Designing a minibinder against a DUF47 family protein

The starting design is a 66-residue minibinder that lays two helices against a helical surface of its target, a DUF47 family protein from unclassified Candidatus Bathyarchaeota. Every structure and every effect on binding described here is computed, not measured.

Target sequence: MMERFIPILDIIRVRLREILTRTENSMNPWDMVELMMIGEDLVKLASDVQPRLIEVEHRVLSQSIREAGLGIRHRAKEVQGRSLNRDDEEYFKSVHEALGNLCEKIETGEYYEALRGVASSRKRRQKSHLI

Starting binder sequence: SELEELKKTLTFFLEVYKKHKKDGGEGALTLAKFVKESIKLFIFIHLKGNEEAKEIVKEAEEILKQ

Predicted complex (target, then binder):
Amino acid sequence: MMERFIPILDIIRVRLREILTRTENSMNPWDMVELMMIGEDLVKLASDVQPRLIEVEHRVLSQSIREAGLGIRHRAKEVQGRSLNRDDEEYFKSVHEALGNLCEKIETGEYYEALRGVASSRKRRQKSHLI
Amino acid sequence: SELEELKKTLTFFLEVYKKHKKDGGEGALTLAKFVKESIKLFIFIHLKGNEEAKEIVKEAEEILKQ
Repeated sequence: MMERFIPILDIIRVRLREILTRTENSMNPWDMVELMMIGEDLVKLASDVQPRLIEVEHRVLSQSIREAGLGIRHRAKEVQGRSLNRDDEEYFKSVHEALGNLCEKIETGEYYEALRGVASSRKRRQKSHLI
Repeated sequence: SELEELKKTLTFFLEVYKKHKKDGGEGALTLAKFVKESIKLFIFIHLKGNEEAKEIVKEAEEILKQ
């Protein structure tokens, strides 16, 4: 496994945890301007890490973060044009919980080890062809 | 279109899921579980309540049961 792939999950973990804390703080009291900025920062996180992600499994992770950011930004902008309702609150809480669960799986190391294992198997197969 | 791009992303996730389920082994099956959760989140964010996406969501849910 190439060493440059190993630390990318730590970058994602640290930045995602910081964003999750901001998200929680933006839900008490509700702050749609901050939630839009959080959405933008999630998209930026995904974009910043994308060039360093070679394995398709890593791209699923980054794309998921990007899509969550787009969803939060869009919903927060929509709510600025009207009053916040219960469905909006559930939406933001649900996305926050899903991203929190993803972050926890990275923090426990399970996702990290699974990615390393699959990447190592692919590298051994490529090496056997003696390029 | 926006819907076509969403379909491409969902298809990509589903193909990664199916490949890891087929490959098997501890690492691949663990990644399949993570991809499955990513698919569920994607559907929730972008496709829930979207009548134009109803068929592709149904197909995705069938694949995830396998």

On the binder's first helix, F12, F13 and V16 cover a patch around target V56 and V60, while H20 hydrogen-bonds to target E57. On the second, L31 and F34 lie against target Y111 and its neighbours, and S38 and H46 hydrogen-bond to target S64 and E67, respectively. Binder L41, F44 and I45 add nonpolar packing. Each variant makes one substitution in the best design so far and is compared with it.

Q: What happens with F42→W, on the binder's second helix?

A: Predicted affinity falls sharply. F42 rests against target E67, but with tryptophan the binder cannot be placed reliably on the target. The larger double ring may not fit here, and F42 stays.

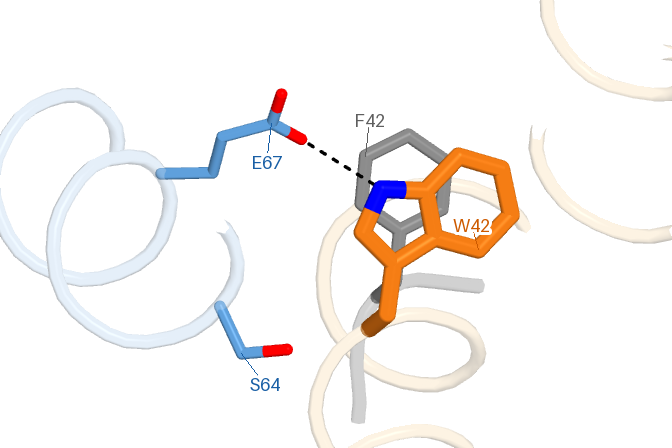
F42→W is shown near target S64 and E67, with the old side chain in gray, the new one in orange and target residues in blue. Dashes in these pictures mark polar contacts in a single prediction; the text goes by what most predictions agree on, which may be fewer bonds.

Q: How does K19→E, on the first helix, fare?

A: Predicted affinity rises greatly. K19 puts a positive charge close to target R122, which is also positive. Glutamate makes no lasting contact with the target, so the gain probably comes from relieving that repulsion. Although binder T30 loses its contact with target E110, this variant becomes the best design so far.

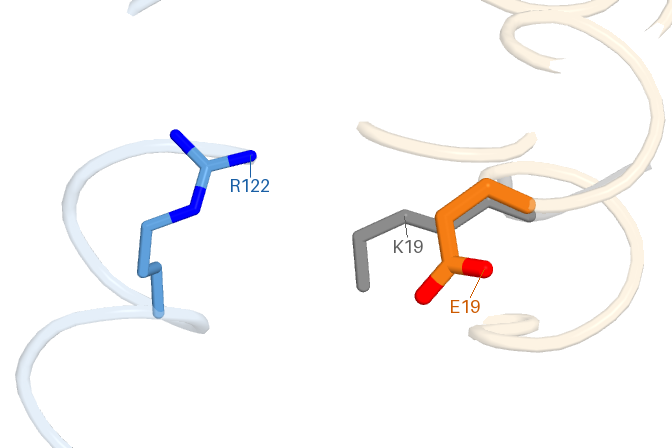
K19→E is shown beside target R122.

Q: What does T9→Y do, earlier on the same helix?

A: It is strongly disfavored by the calculation. The compact threonine sits against target Q63 and E67, whereas the tyrosine variant has no dependable bound arrangement. Crowding by the ring is a possible cause. T9 is retained.

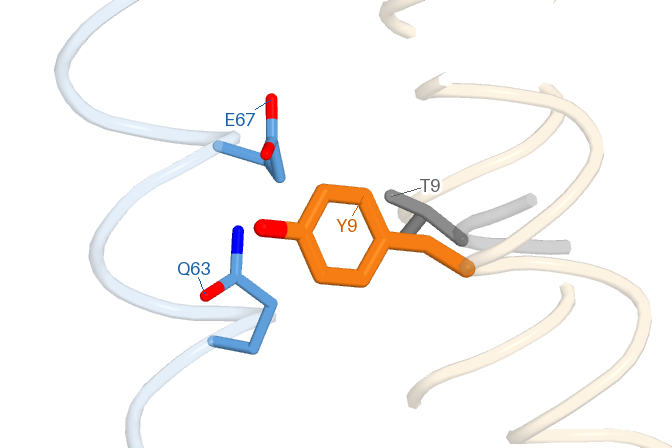
T9→Y is shown with target Q63 and E67.

Q: Does T30→S, on the second helix, make a difference?

A: Predicted affinity is about the same. Threonine leans on target A114, and serine, a methyl group smaller, only grazes it. That methyl seems to contribute little, and the design keeps T30.

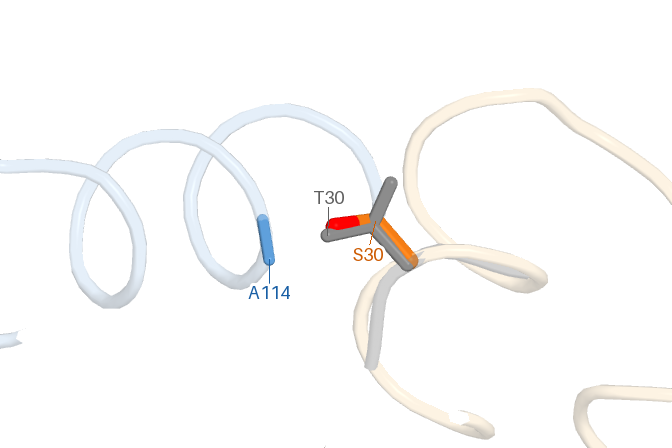
T30→S is shown next to target A114.

Q: What follows from S38→D, further along the second helix?

A: Predicted affinity rises. Aspartate preserves serine's hydrogen bond to target S64 and also packs against that residue. Next door, binder E37 gains a salt bridge to target K105. Either the closer fit or the new charge pair could contribute, and D38 is carried forward with E19.

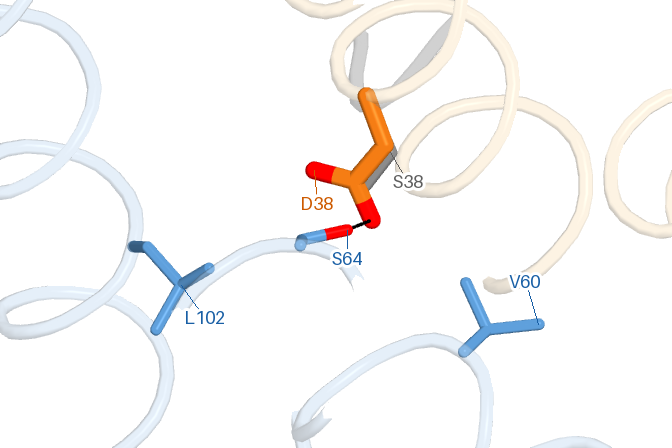
S38→D is shown among target V60, S64 and L102.

Q: How does the second helix take F42→H?

A: The calculation shows no real preference. Histidine lies against target E67 as phenylalanine does, and binder H46 gains a hydrogen bond to that target residue's backbone. Taken with the tryptophan result, this suggests that the site accepts a single ring of either polarity. F42 remains.

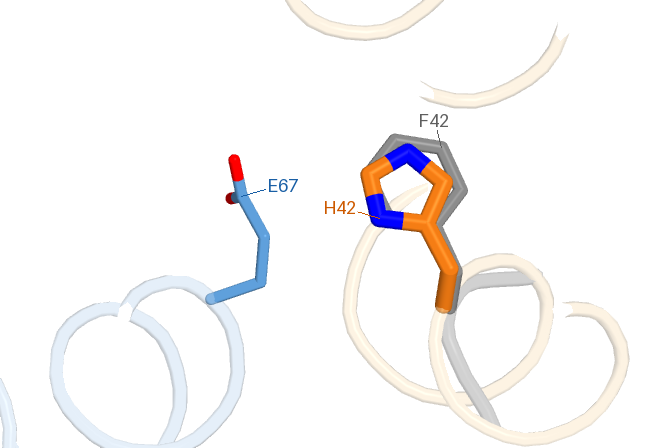
F42→H is shown beside target E67.

Q: What is the effect of F34→N, also on the second helix?

A: Predicted affinity drops steeply. The phenyl ring spans target K105, E110 and Y111. Asparagine hydrogen-bonds to target K105 and still touches Y111, but no longer reaches E110, and binder E37 loses its salt bridge. New packing by binder T30 and D38 apparently cannot replace the broad ring, so F34 stays.

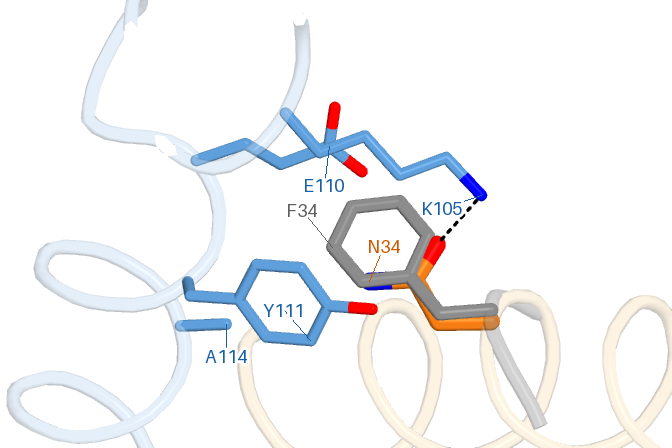
F34→N is shown with target K105, E110, Y111 and A114.

Q: And L31→Y, one helical turn earlier?

A: This substitution is favored by the calculation. Leucine touches target E57, Y111, A114, L115 and V118. Tyrosine keeps the packing against target E57, Y111 and L115 and adds a hydrogen bond to the backbone of E57. Combining a ring with a polar tip plausibly outweighs the lost contacts, which include binder E37's salt bridge. The best design so far now carries E19, Y31 and D38.

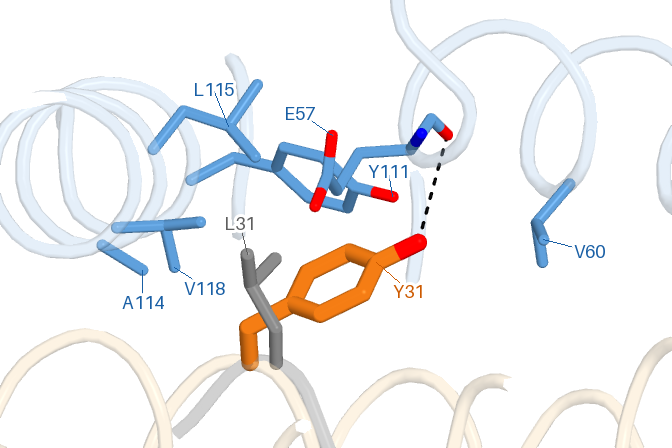
L31→Y is shown among target E57, Y111, A114, L115 and V118.

Q: What comes of D23→E, on the first helix?

A: Predicted affinity is essentially unchanged. Aspartate hydrogen-bonds to target S121 and forms a salt bridge with target R125. The longer glutamate keeps the bridge and trades the hydrogen bond for packing against the arginine. The exchange appears even, and D23 is kept.

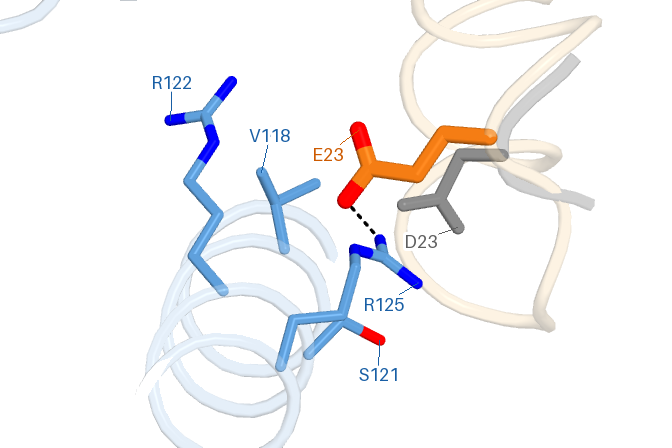
D23→E is shown near target V118, S121, R122 and R125.

Q: How does Y31→R, on the second helix, compare?

A: Predicted affinity falls a long way. Arginine still touches target E57 but shifts to A114 and V118, hydrogen-bonding to the backbone of A114. Tyrosine's backbone bond and its packing with target Y111 and L115 disappear. Binder H20 also loses target V118, and binder D23 loses target S121 and R125, so the cost may extend to the first helix. Y31 stays.

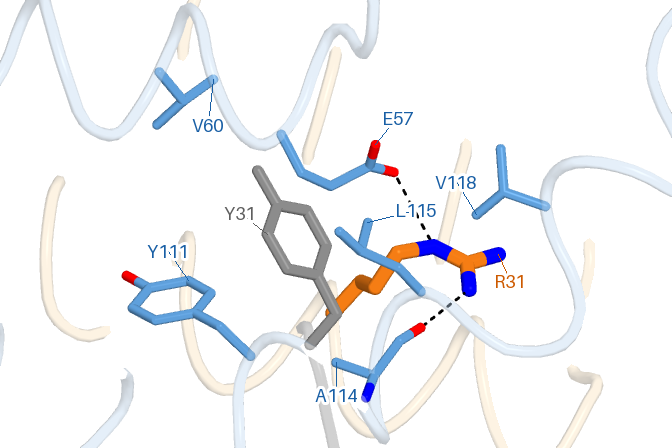
Y31→R is shown with target E57, Y111, A114, L115 and V118.

Q: What does F34→N do now that its neighbour on the helix is Y31?

A: It is again heavily disfavored by the calculation. Asparagine touches and hydrogen-bonds to target K105 but gives up both E110 and Y111, while binder T9 gains contact with target E67. This time there is no E37 salt bridge for the binder to lose, which points to the missing ring as the common cause. F34 is retained.

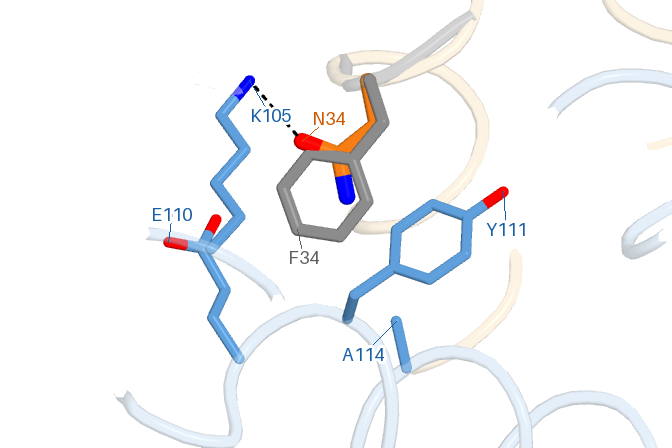
F34→N is shown beside target K105, E110, Y111 and A114.

Q: What about Y31→E on the same helix?

A: There is a large fall in predicted affinity. Glutamate touches only target E57, losing the backbone hydrogen bond and the packing with target Y111 and L115. It also brings like charges together, probably a further cost. Binder V35 gains contact with target V60 and binder E37 regains its salt bridge, but the variant is set aside.

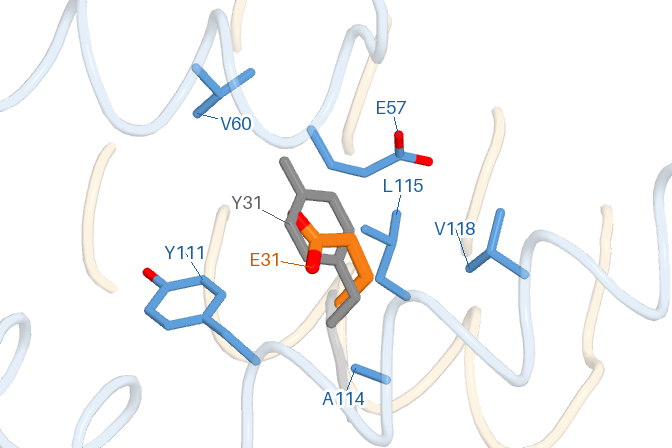
Y31→E is shown among target E57, V60, Y111 and L115.

Q: How does the first helix respond to F13→P?

A: Predicted affinity plunges. F13 lies across target V60 and Q63, and with proline no trustworthy placement of the binder emerges. Proline lacks the backbone hydrogen that helical bonding needs, so it may distort the helix as well as remove the aromatic contact. F13 stays.

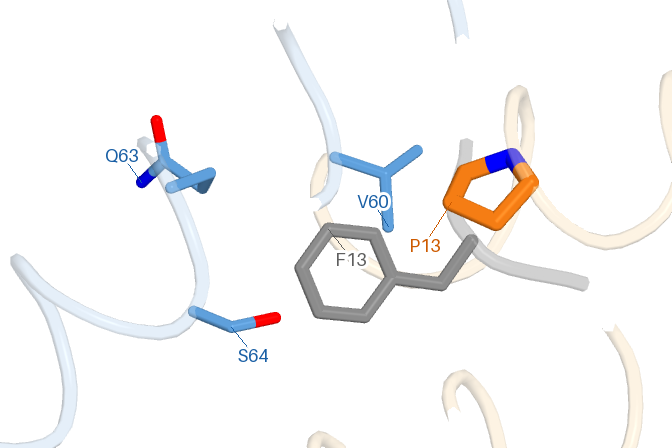
F13→P is shown near target V60, Q63 and S64, with the variant laid onto the earlier design's pose.

Q: And if the substitution there is F13→Y?

A: Predicted affinity holds about level. Tyrosine keeps the ring against target V60 and Q63 and hydrogen-bonds to both the side chain and backbone of target S64. Binder E37 also pairs with target K105. The contacts do not explain why these additions bring no gain, and F13 is kept.

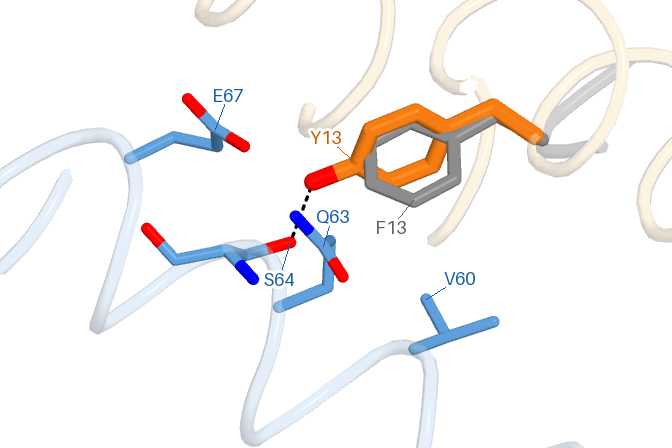
F13→Y is shown with target V60, Q63, S64 and E67.

Q: What results from T30→F, on the second helix?

A: Predicted affinity falls. Phenylalanine reaches target E110 in addition to A114, but binder Y31 shifts from target Y111 toward A114 and V118, and binder D38 loses its packing against target S64. The added bulk seems to unsettle more useful contacts, so T30 remains.

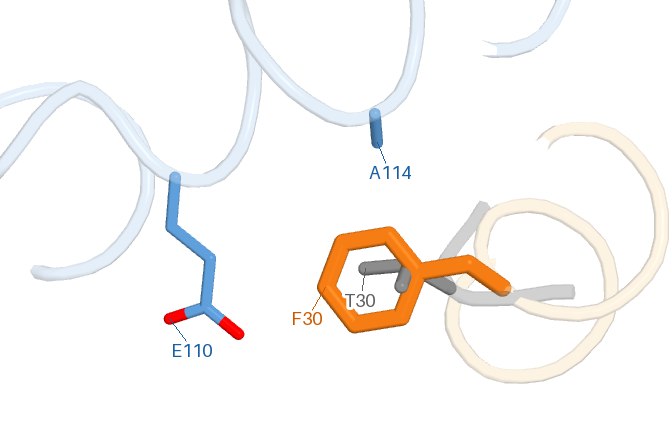
T30→F is shown beside target E110 and A114.

Q: Back on the first helix, how does F13→L fare?

A: It is disfavored by the calculation. Leucine holds on to target V60 but loses Q63. A nonpolar side chain apparently does only part of the job without the ring's reach, and the substitution is dropped.

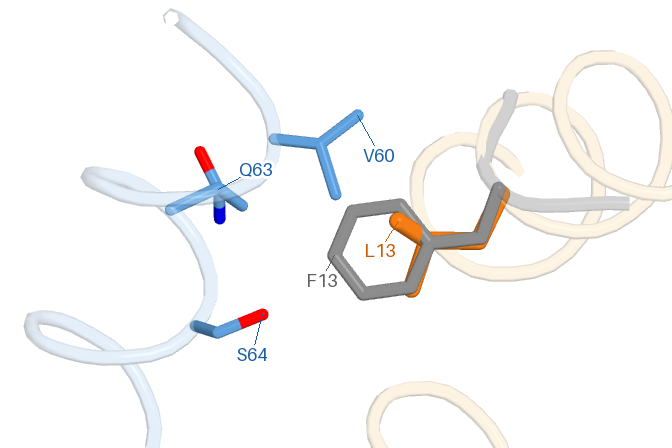
F13→L is shown near target V60, Q63 and S64.

Q: What happens with F34→H, on the second helix?

A: Predicted affinity declines, though less than with asparagine. Histidine keeps the packing against target K105, E110 and Y111 and adds a hydrogen bond to the lysine, so the contacts alone do not account for the loss. Its smaller, more polar ring may be less favorable to bury. F34 stays.

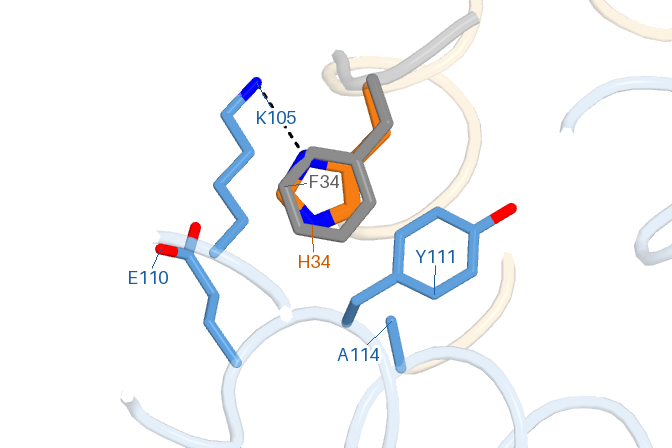
F34→H is shown with target K105, E110, Y111 and A114.

Q: What is the effect of F13→S, on the first helix?

A: The calculation strongly disfavors it. Serine hydrogen-bonds to target Q63 but loses the ring's packing against both that residue and target V60. The loss is greater than with leucine, suggesting that covering this patch matters more than a polar link. F13 is retained.

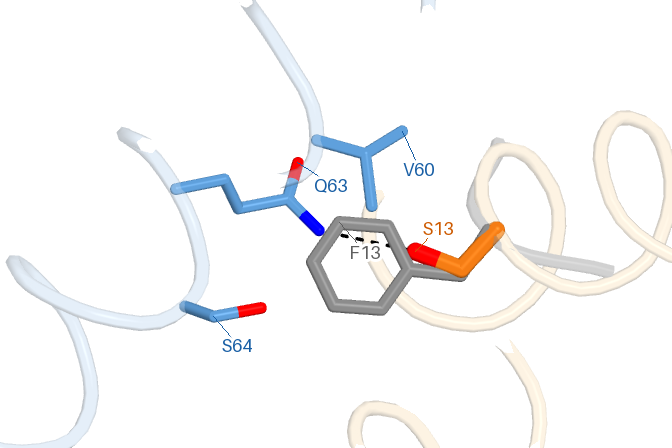
F13→S is shown beside target V60, Q63 and S64.

Q: How does F34→V, on the second helix, turn out?

A: Predicted affinity falls sharply. Valine touches target Y111 but not K105 or E110, and binder D23 loses its hydrogen bond to target S121. Though nonpolar, valine is probably too short to stand in for the ring, and its branching suits helices less well. F34 is kept.

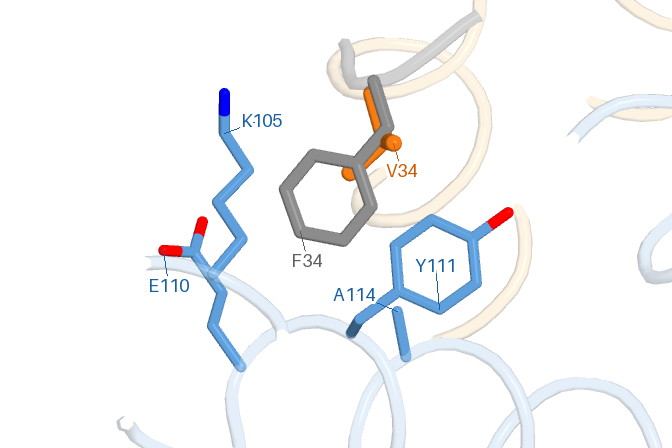
F34→V is shown among target K105, E110, Y111 and A114.

The best design overall carries K19→E, L31→Y and S38→D. Its predicted affinity is far above that of the starting design, and its interface is modelled with confidence.

Final binder sequence: SELEELKKTLTFFLEVYKEHKKDGGEGALTYAKFVKEDIKLFIFIHLKGNEEAKEIVKEAEEILKQ

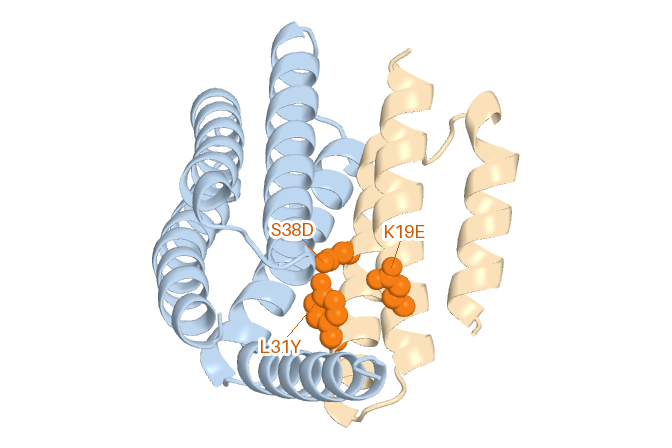
The whole final complex is shown with the target in pale blue, the binder in pale orange and the side chains that differ from the start as orange spheres.

Against this target, the predictions favor aromatic side chains at binder positions 13, 31 and 34. Position 13 takes phenylalanine or tyrosine across target V60 and Q63. Position 31 does best with tyrosine, which meets target Y111 and L115 while bonding to the backbone of target E57. Position 34 prefers phenylalanine, spread over target K105, E110 and Y111. Binder F12, V16, H20, L41, F44, I45 and H46 also line the modelled interface, though no variant tests them.

Around these rings, the predictions favor acidic binder residues: glutamate over lysine at 19 near target R122, aspartate at 38 against target S64, and either acid at 23 facing target R125. They also favor a small side chain at binder position 30 and a single ring at 42.

In the binder, the calculation argues against bulky rings at 9 and 30, tryptophan at 42, proline at 13, arginine or glutamate at 31, and smaller side chains at 13 or 34. At those last two positions, a new hydrogen bond does not restore the predicted affinity lost with the phenyl ring.